Interviewer: The target is a PASTA domain-containing protein from Mycolicibacterium: MKKLLVAAMTVGMAVASSSTAAAEPSWTMPNLVGMDLQGAQDAIQSLTRGAVWFSGSTDLTGKGRAQIIDRNWQVCTSTPAAGATITTSTAVRFGVVRDTEKCP

The starting nanobody, numbered sequentially along its chain, is: QVQLVESGGGLVQAGGSLRLSCAASGRTDLIEKMGWFRQAPGKEREFVAAILWYSGTTYYADSVKGRFTISRDNAKNTVYLQMNSLKPEDTAVYYCAAARKDYYGGESIPKPYWGQGTQVTVSS

Modelled complex:
Amino acid sequence: MKKLLVAAMTVGMAVASSSTAAAEPSWTMPNLVGMDLQGAQDAIQSLTRGAVWFSGSTDLTGKGRAQIIDRNWQVCTSTPAAGATITTSTAVRFGVVRDTEKCP
Amino acid sequence: QVQLVESGGGLVQAGGSLRLSCAASGRTDLIEKMGWFRQAPGKEREFVAAILWYSGTTYYADSVKGRFTISRDNAKNTVYLQMNSLKPEDTAVYYCAAARKDYYGGESIPKPYWGQGTQVTVSS
């Protein structure tokens, strides 16, 4: 079951807290497998309201092809996987193949 | 390989306005978004605003929403931050940032590019 419930600890008790004691924003990684890469990238930006600066991608076929036009690629995997917690420091990455290819 | 140059910072009274500019040069193809971060003394750099390159969709930190507006000029590869109703809490060095796809063996590696920063000081 996918849940978008991420406990952002608002620090009401952070008397001893420094500037780092404020709860870091966090989100639950959605299931983006099967989307085109552009849609998956957009979903991360919409979810995090731009706070996750960049999400990467890699060609799962080992052919070393650049994902120049994201719409032409489909998402087969994500790191972290759906359901994991992501923060502004999380390296979000998608494993992809061309939209005409089969996920391995 | 992307150079970002900020301008427009300065000293302003509380309630005032400033407009920051950031010009991108070099390898400006494959930029996916640009934006602004800020860092006050003794604090970590924090997100302020971003604009997605293709859609023009904008995002703002809650602390600046309604007061700041990010925009871009596509022909000049330039982004702007219009800062209105400035407060002393907005005092910081403001950094322009870009997210560009850099490809490395079929992987796009997330590589943020940063400008040198421009000081904004809001006096009461």

Designer: All structures and outcomes here are computed, not measured, with each effect judged from how a predicted interface is rated.

Interviewer: What does E32Y do in the binder's CDR1?

Designer: It ranks lower than the start, which remains the baseline. Glu32 sits near the target's Asp70, so removing its charge might seem helpful, but the variant has no reliable pose to explain the drop.

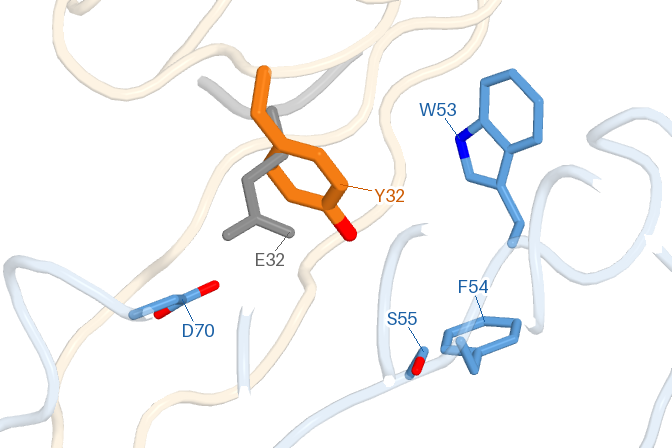
E32Y near target Trp53, Phe54, Ser55 and Asp70, with the old side chain gray, the new one orange and target residues blue. Each close-up shows one of several predicted models, with close polar atoms joined by dashes; the discussion ignores those that don't recur across predictions.

Interviewer: And Y59D/G106N, in CDR2 and CDR3?

Designer: The pair is expected to reduce affinity greatly. Tyr59 lies against target Gln45, Ser46, Arg49 and Gly50, while Gly106 makes backbone hydrogen bonds to target Asp59 and Gln67. The new pose is uncertain, but losing either the broad ring or glycine's flexibility could be costly.

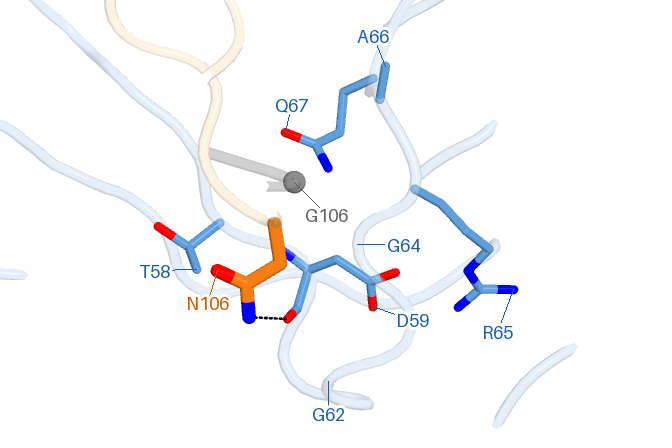
G106N with target Thr58, Asp59 and Gly64 through Gln67.

Interviewer: What about R100L/E107R in CDR3?

Designer: This ranks lower, with no dependable pose. Arg100 has no lasting target contact, but Glu107 rests on target Thr58 and forms a salt bridge with Arg93. An arginine there might repel Arg93, though the edits can't be separated.

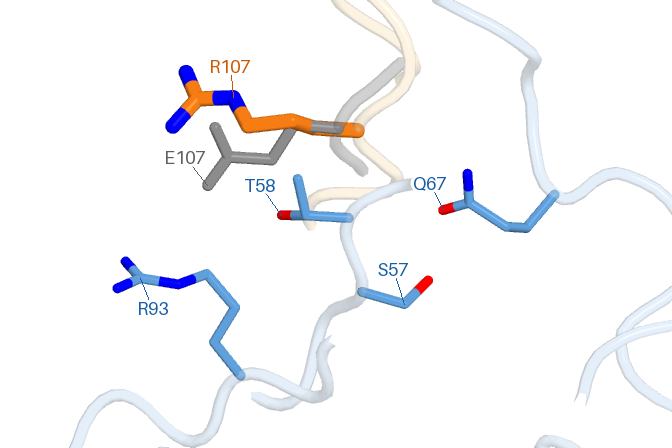
E107R with target Ser57, Thr58, Gln67 and Arg93.

Interviewer: How does L52H fare in CDR2?

Designer: It is expected to reduce affinity. Leu52 packs against target Gln45, and a flatter, more polar histidine may fit less well, though the model can't place this variant confidently.

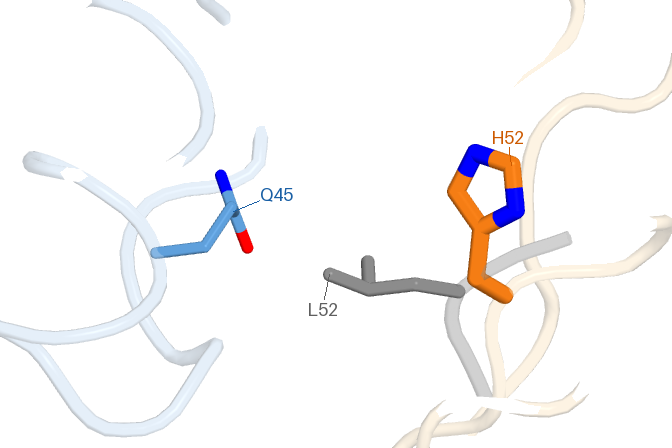
L52H beside target Gln45.

Interviewer: And G35L/I109M, in CDR1 and CDR3?

Designer: That design ranks far lower, and its pose is unresolved. Gly35 only grazes target Trp53, as Ile109 does target Arg93. Leucine may crowd a spot where glycine leaves room, but that is a guess.

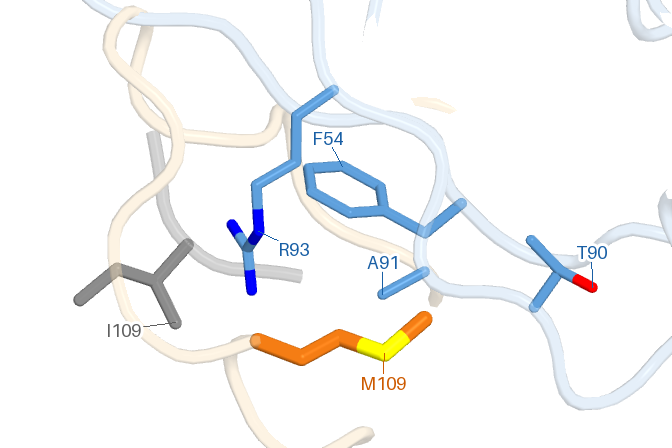
I109M overlaid on the baseline pose, with target Phe54, Thr90, Ala91 and Arg93.

Interviewer: What happens with E107D/P110F in CDR3?

Designer: It is expected to enhance affinity greatly and becomes the baseline. The shorter Asp107 gives up the salt bridge to target Arg93 and hydrogen-bonds to Thr58. Pro110 lay against target Phe54, whereas Phe110 packs against Ser55 and pairs with its backbone. Unlike proline, phenylalanine has a backbone NH to donate, which may help the loop join the target strand. Nearby, the binder's Ser108 gains hydrogen bonds to target Gln67, as Tyr103 loses its own.

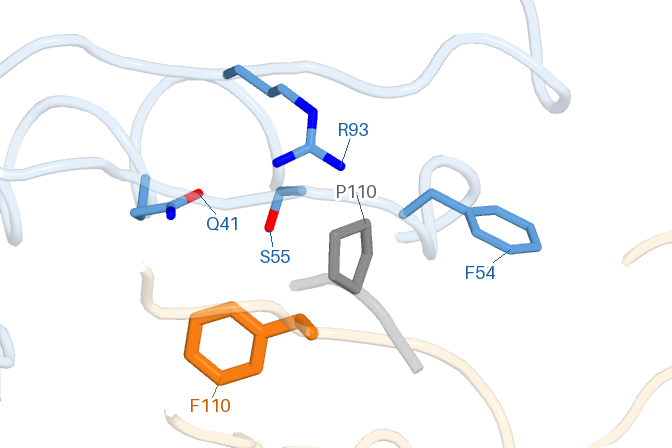
P110F with target Gln41, Phe54, Ser55 and Arg93.

Interviewer: In the same loop, what about S108M/I109V?

Designer: It ranks far lower. Met108 keeps the backbone pairing with target Ser57 and packs along Ala66 to Ile68, but lacks serine's hydrogen bonds to Gln67. Val109 makes only glancing contact, and the binder's Gly106 loses its bond to target Asp59. Added packing seems a poor trade for those polar links.

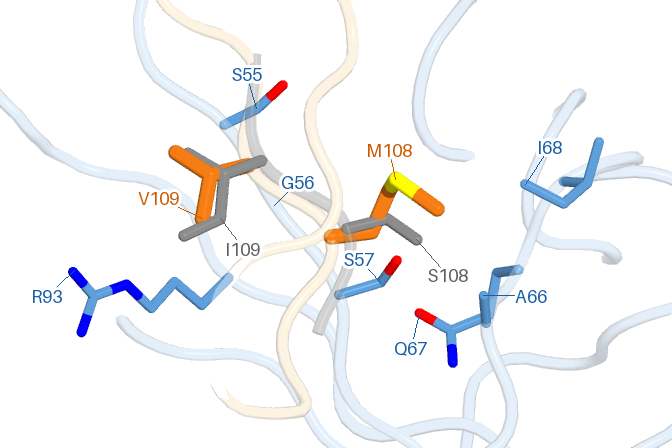
S108M/I109V with target Ser55 through Ser57, Ala66 through Ile68, and Arg93.

Interviewer: And A98E, near the base of CDR3?

Designer: The design ranks lower. Both alanine and glutamate merely brush target Trp53, so the contacts don't say why.

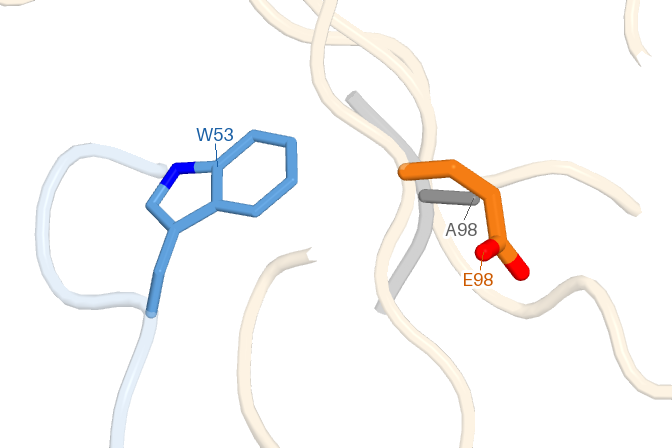
A98E near target Trp53.

Interviewer: What does I109Y/F110Y do?

Designer: It is expected to reduce affinity sharply. Tyr109 now rests on target Phe54, while the binder's Pro112 loses that contact. Tyr110 keeps the Ser55 backbone bond and reaches target Gln41. The new hydroxyls find no hydrogen-bond partner on the target, but the cause is unclear.

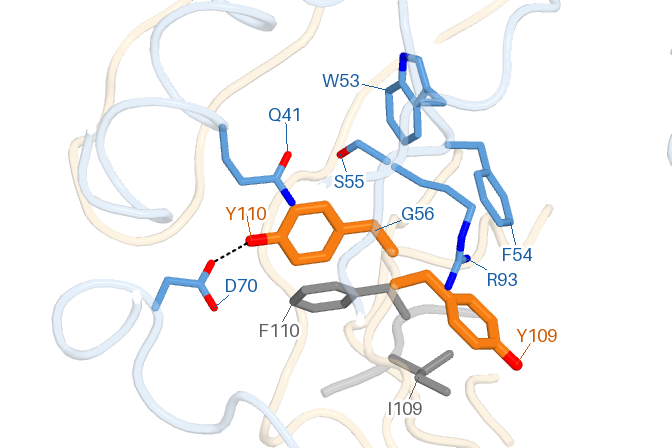
I109Y/F110Y with target Gln41, Trp53 through Gly56, Asp70 and Arg93.

Interviewer: How about K33T in CDR1?

Designer: It ranks far lower, without a trustworthy pose. Lys33 lies across target Trp53 and hydrogen-bonds to Gln45 and the backbones of Gly50 and Val52. Threonine is probably too short to do both jobs.

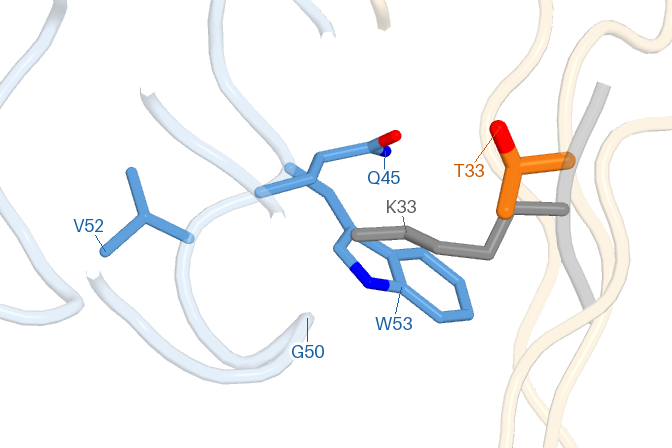
K33T with target Gln45, Gly50, Val52 and Trp53.

Interviewer: And A97L, where CDR3 begins?

Designer: This edit is expected to reduce affinity. Leucine packs against target Trp53 just as alanine does, and a few contacts even appear elsewhere. The extra bulk may fit awkwardly, though the contacts don't show it.

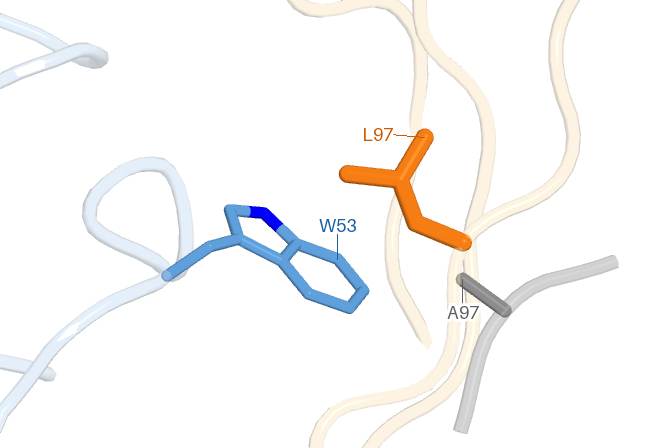
A97L beside target Trp53.

Interviewer: What about D107N?

Designer: It ranks about the same, so Asp107 stays. Asparagine keeps the hydrogen bond to target Thr58, suggesting that a short polar group matters more here than negative charge.

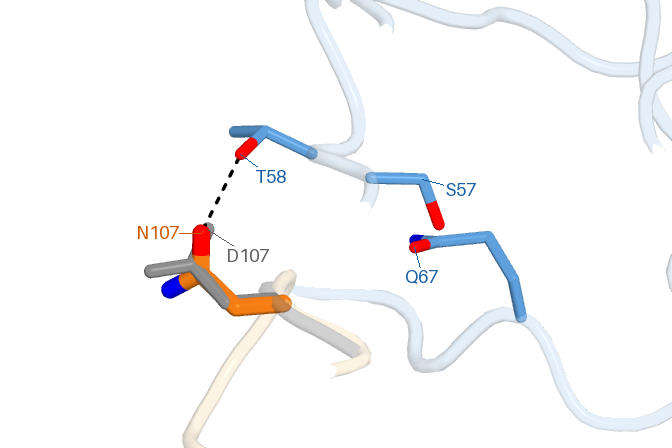
D107N with target Ser57, Thr58 and Gln67.

Interviewer: How does E32Y/P112I turn out?

Designer: It ranks higher, and both edits join the baseline. Glu32 has no stable contact by now, whereas Tyr32 packs against Gln45 on the target helix and hydrogen-bonds to Asp42 and the Gln41 backbone. In CDR3, Ile112 covers target Trp53 and Phe54 as proline did. E32Y alone ranked lower in the starting design, so either it depends on its surroundings or P112I supplies the gain.

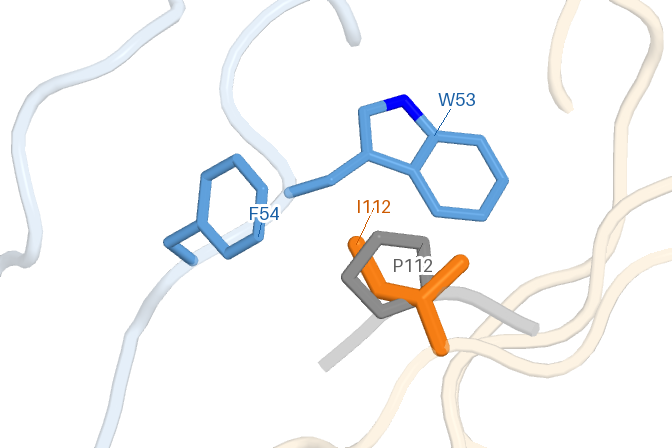
P112I with target Trp53 and Phe54.

Interviewer: And K101Y/G105A in CDR3?

Designer: A large reduction in affinity is expected. Lys101 forms a salt bridge with target Asp70 and hydrogen-bonds to the Gln67 and Ile68 backbones, while tyrosine offers only a hydrogen bond to Asp70. Ala105, like glycine, just skims target Gly64. The lost charge is a plausible cause, though alanine could also strain the loop.

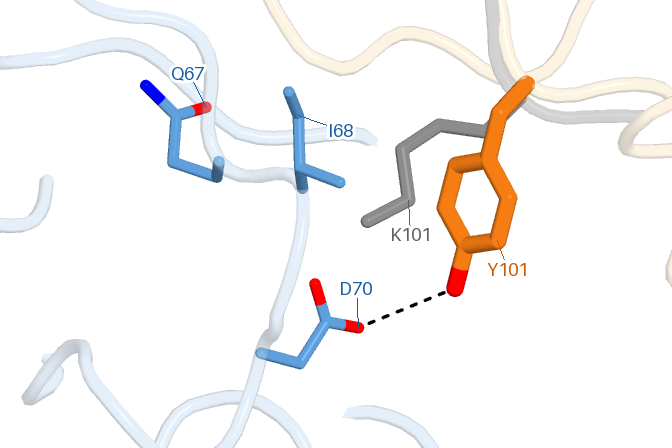
K101Y with target Gln67, Ile68 and Asp70.

Interviewer: What does I109W do?

Designer: It is expected to enhance affinity and is carried forward. Ile109 packs against target Arg93 in the baseline, yet tryptophan only grazes Ser55 and Gly56, and the binder's Lys101 loses its bond to target Ile68. The contacts don't explain the gain, though the large ring might steady the loop itself.

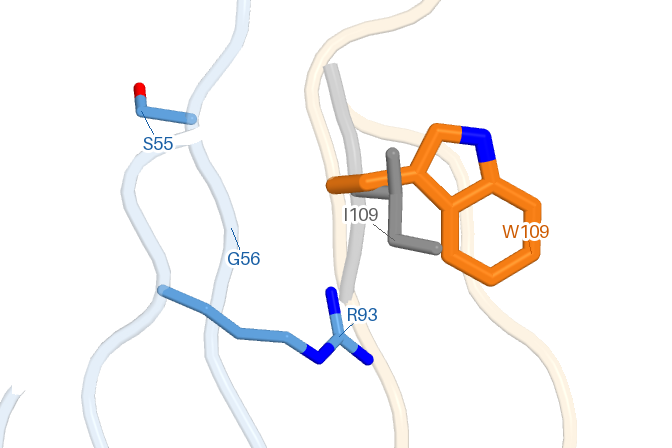
I109W with target Ser55, Gly56 and Arg93.

Interviewer: What about A98L/I112F?

Designer: The pair ranks far lower. Leu98 still hardly meets target Trp53, and Phe112 covers Trp53 and Phe54 as isoleucine does. With contacts unchanged, crowding at the base of CDR3 is only a possibility.

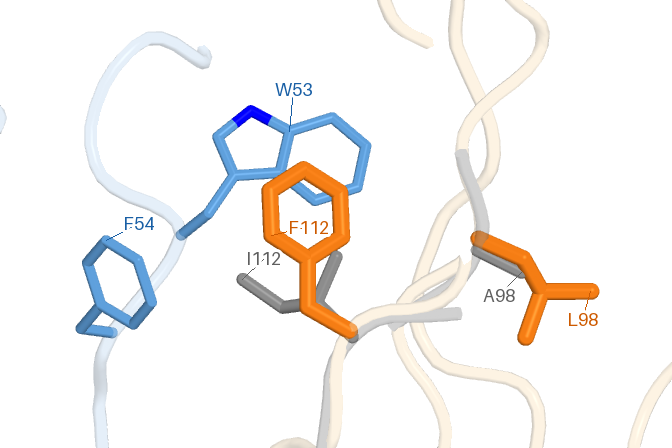
A98L/I112F with target Trp53 and Phe54.

Interviewer: And Y103M/S108G in CDR3?

Designer: This design ranks lower. Met103 keeps tyrosine's packing against target Ala66 and Ile68 and adds Gln67. Gly108 still pairs with target Ser57 but holds Gln67 only through its backbone. As with Met108, the missing hydroxyl may matter, though neither edit appears alone.

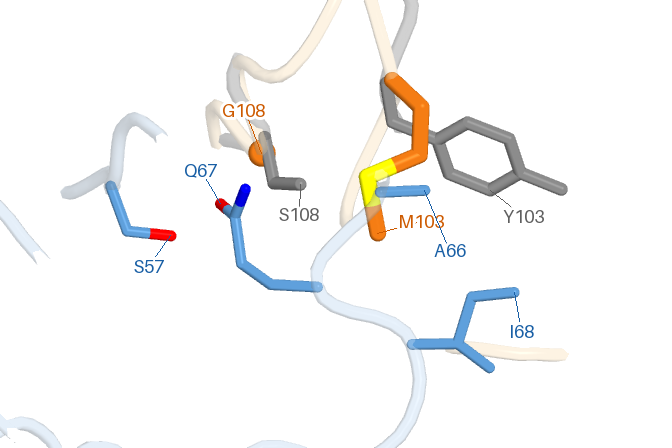
Y103M/S108G with target Ser57 and Ala66 through Ile68.

Interviewer: How does L30I/K101N fare?

Designer: It is expected to reduce affinity greatly. In CDR1, Ile30 loses leucine's faint touch on target Ile68. Asn101 keeps neither the salt bridge to target Asp70 nor the bond to the Gln67 backbone, and the binder's Ser108 loses its bond to that backbone too. Losing lysine's reach and charge is the likelier cause.

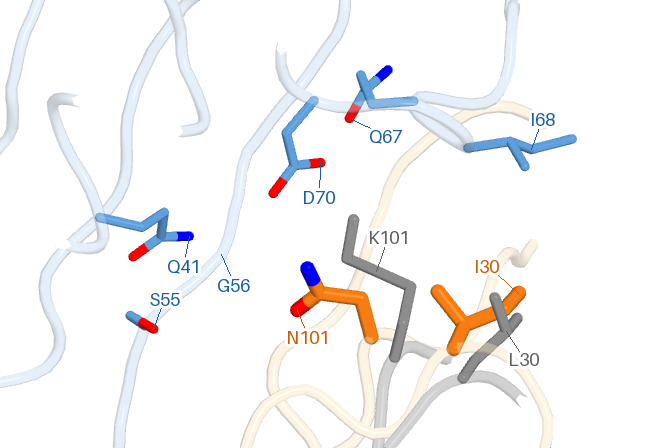
L30I/K101N with target Gln41, Ser55, Gly56, Gln67, Ile68 and Asp70.

Interviewer: Which design is best overall?

Designer: The one carrying E32Y/E107D/I109W/P110F/P112I, which ranks far higher than the start and has a confidently predicted interface: QVQLVESGGGLVQAGGSLRLSCAASGRTDLIYKMGWFRQAPGKEREFVAAILWYSGTTYYADSVKGRFTISRDNAKNTVYLQMNSLKPEDTAVYYCAAARKDYYGGDSWFKIYWGQGTQVTVSS

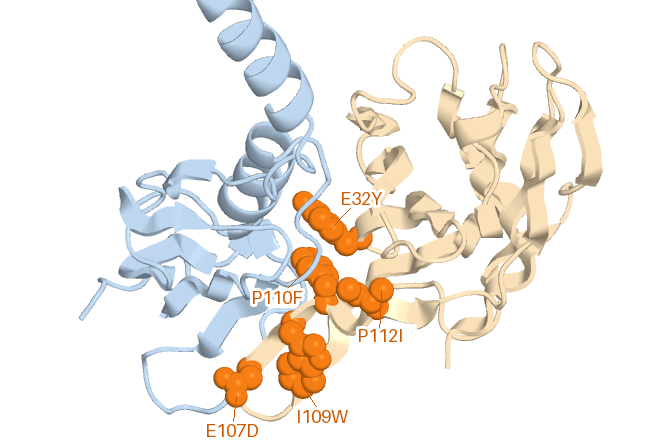
The final complex, with the target pale blue, the binder pale orange and side chains that differ from the start as orange spheres.

Interviewer: What does this target want from a binder?

Designer: The predictions favor enclosing target Trp53 with the binder's Lys33, Phe37, Ala97, Ala99 and Ile112. Lys33 appears to need its full length to make its hydrogen bonds as well. Against the target helix around Gln45, they favor Leu52 and the broad ring of Tyr59, with Tyr32 fitting in the improved design.

They also favor a CDR3 whose backbone pairs with target Ser55, Ser57 and Asp59. That means Gly106, a short polar residue at 107 for target Thr58, serine's hydroxyl at 108 for target Gln67, and phenylalanine at 110. A long, positive residue at 101 suits target Asp70, and tryptophan is preferred at 109 for reasons that remain unclear.

They disfavor shortening Lys33, removing the charge at 101 or the hydroxyl at 108, placing arginine at 107, and enlarging Ala97 or Ala98. Several of these lessons come from paired edits, so they are less certain than those from single ones.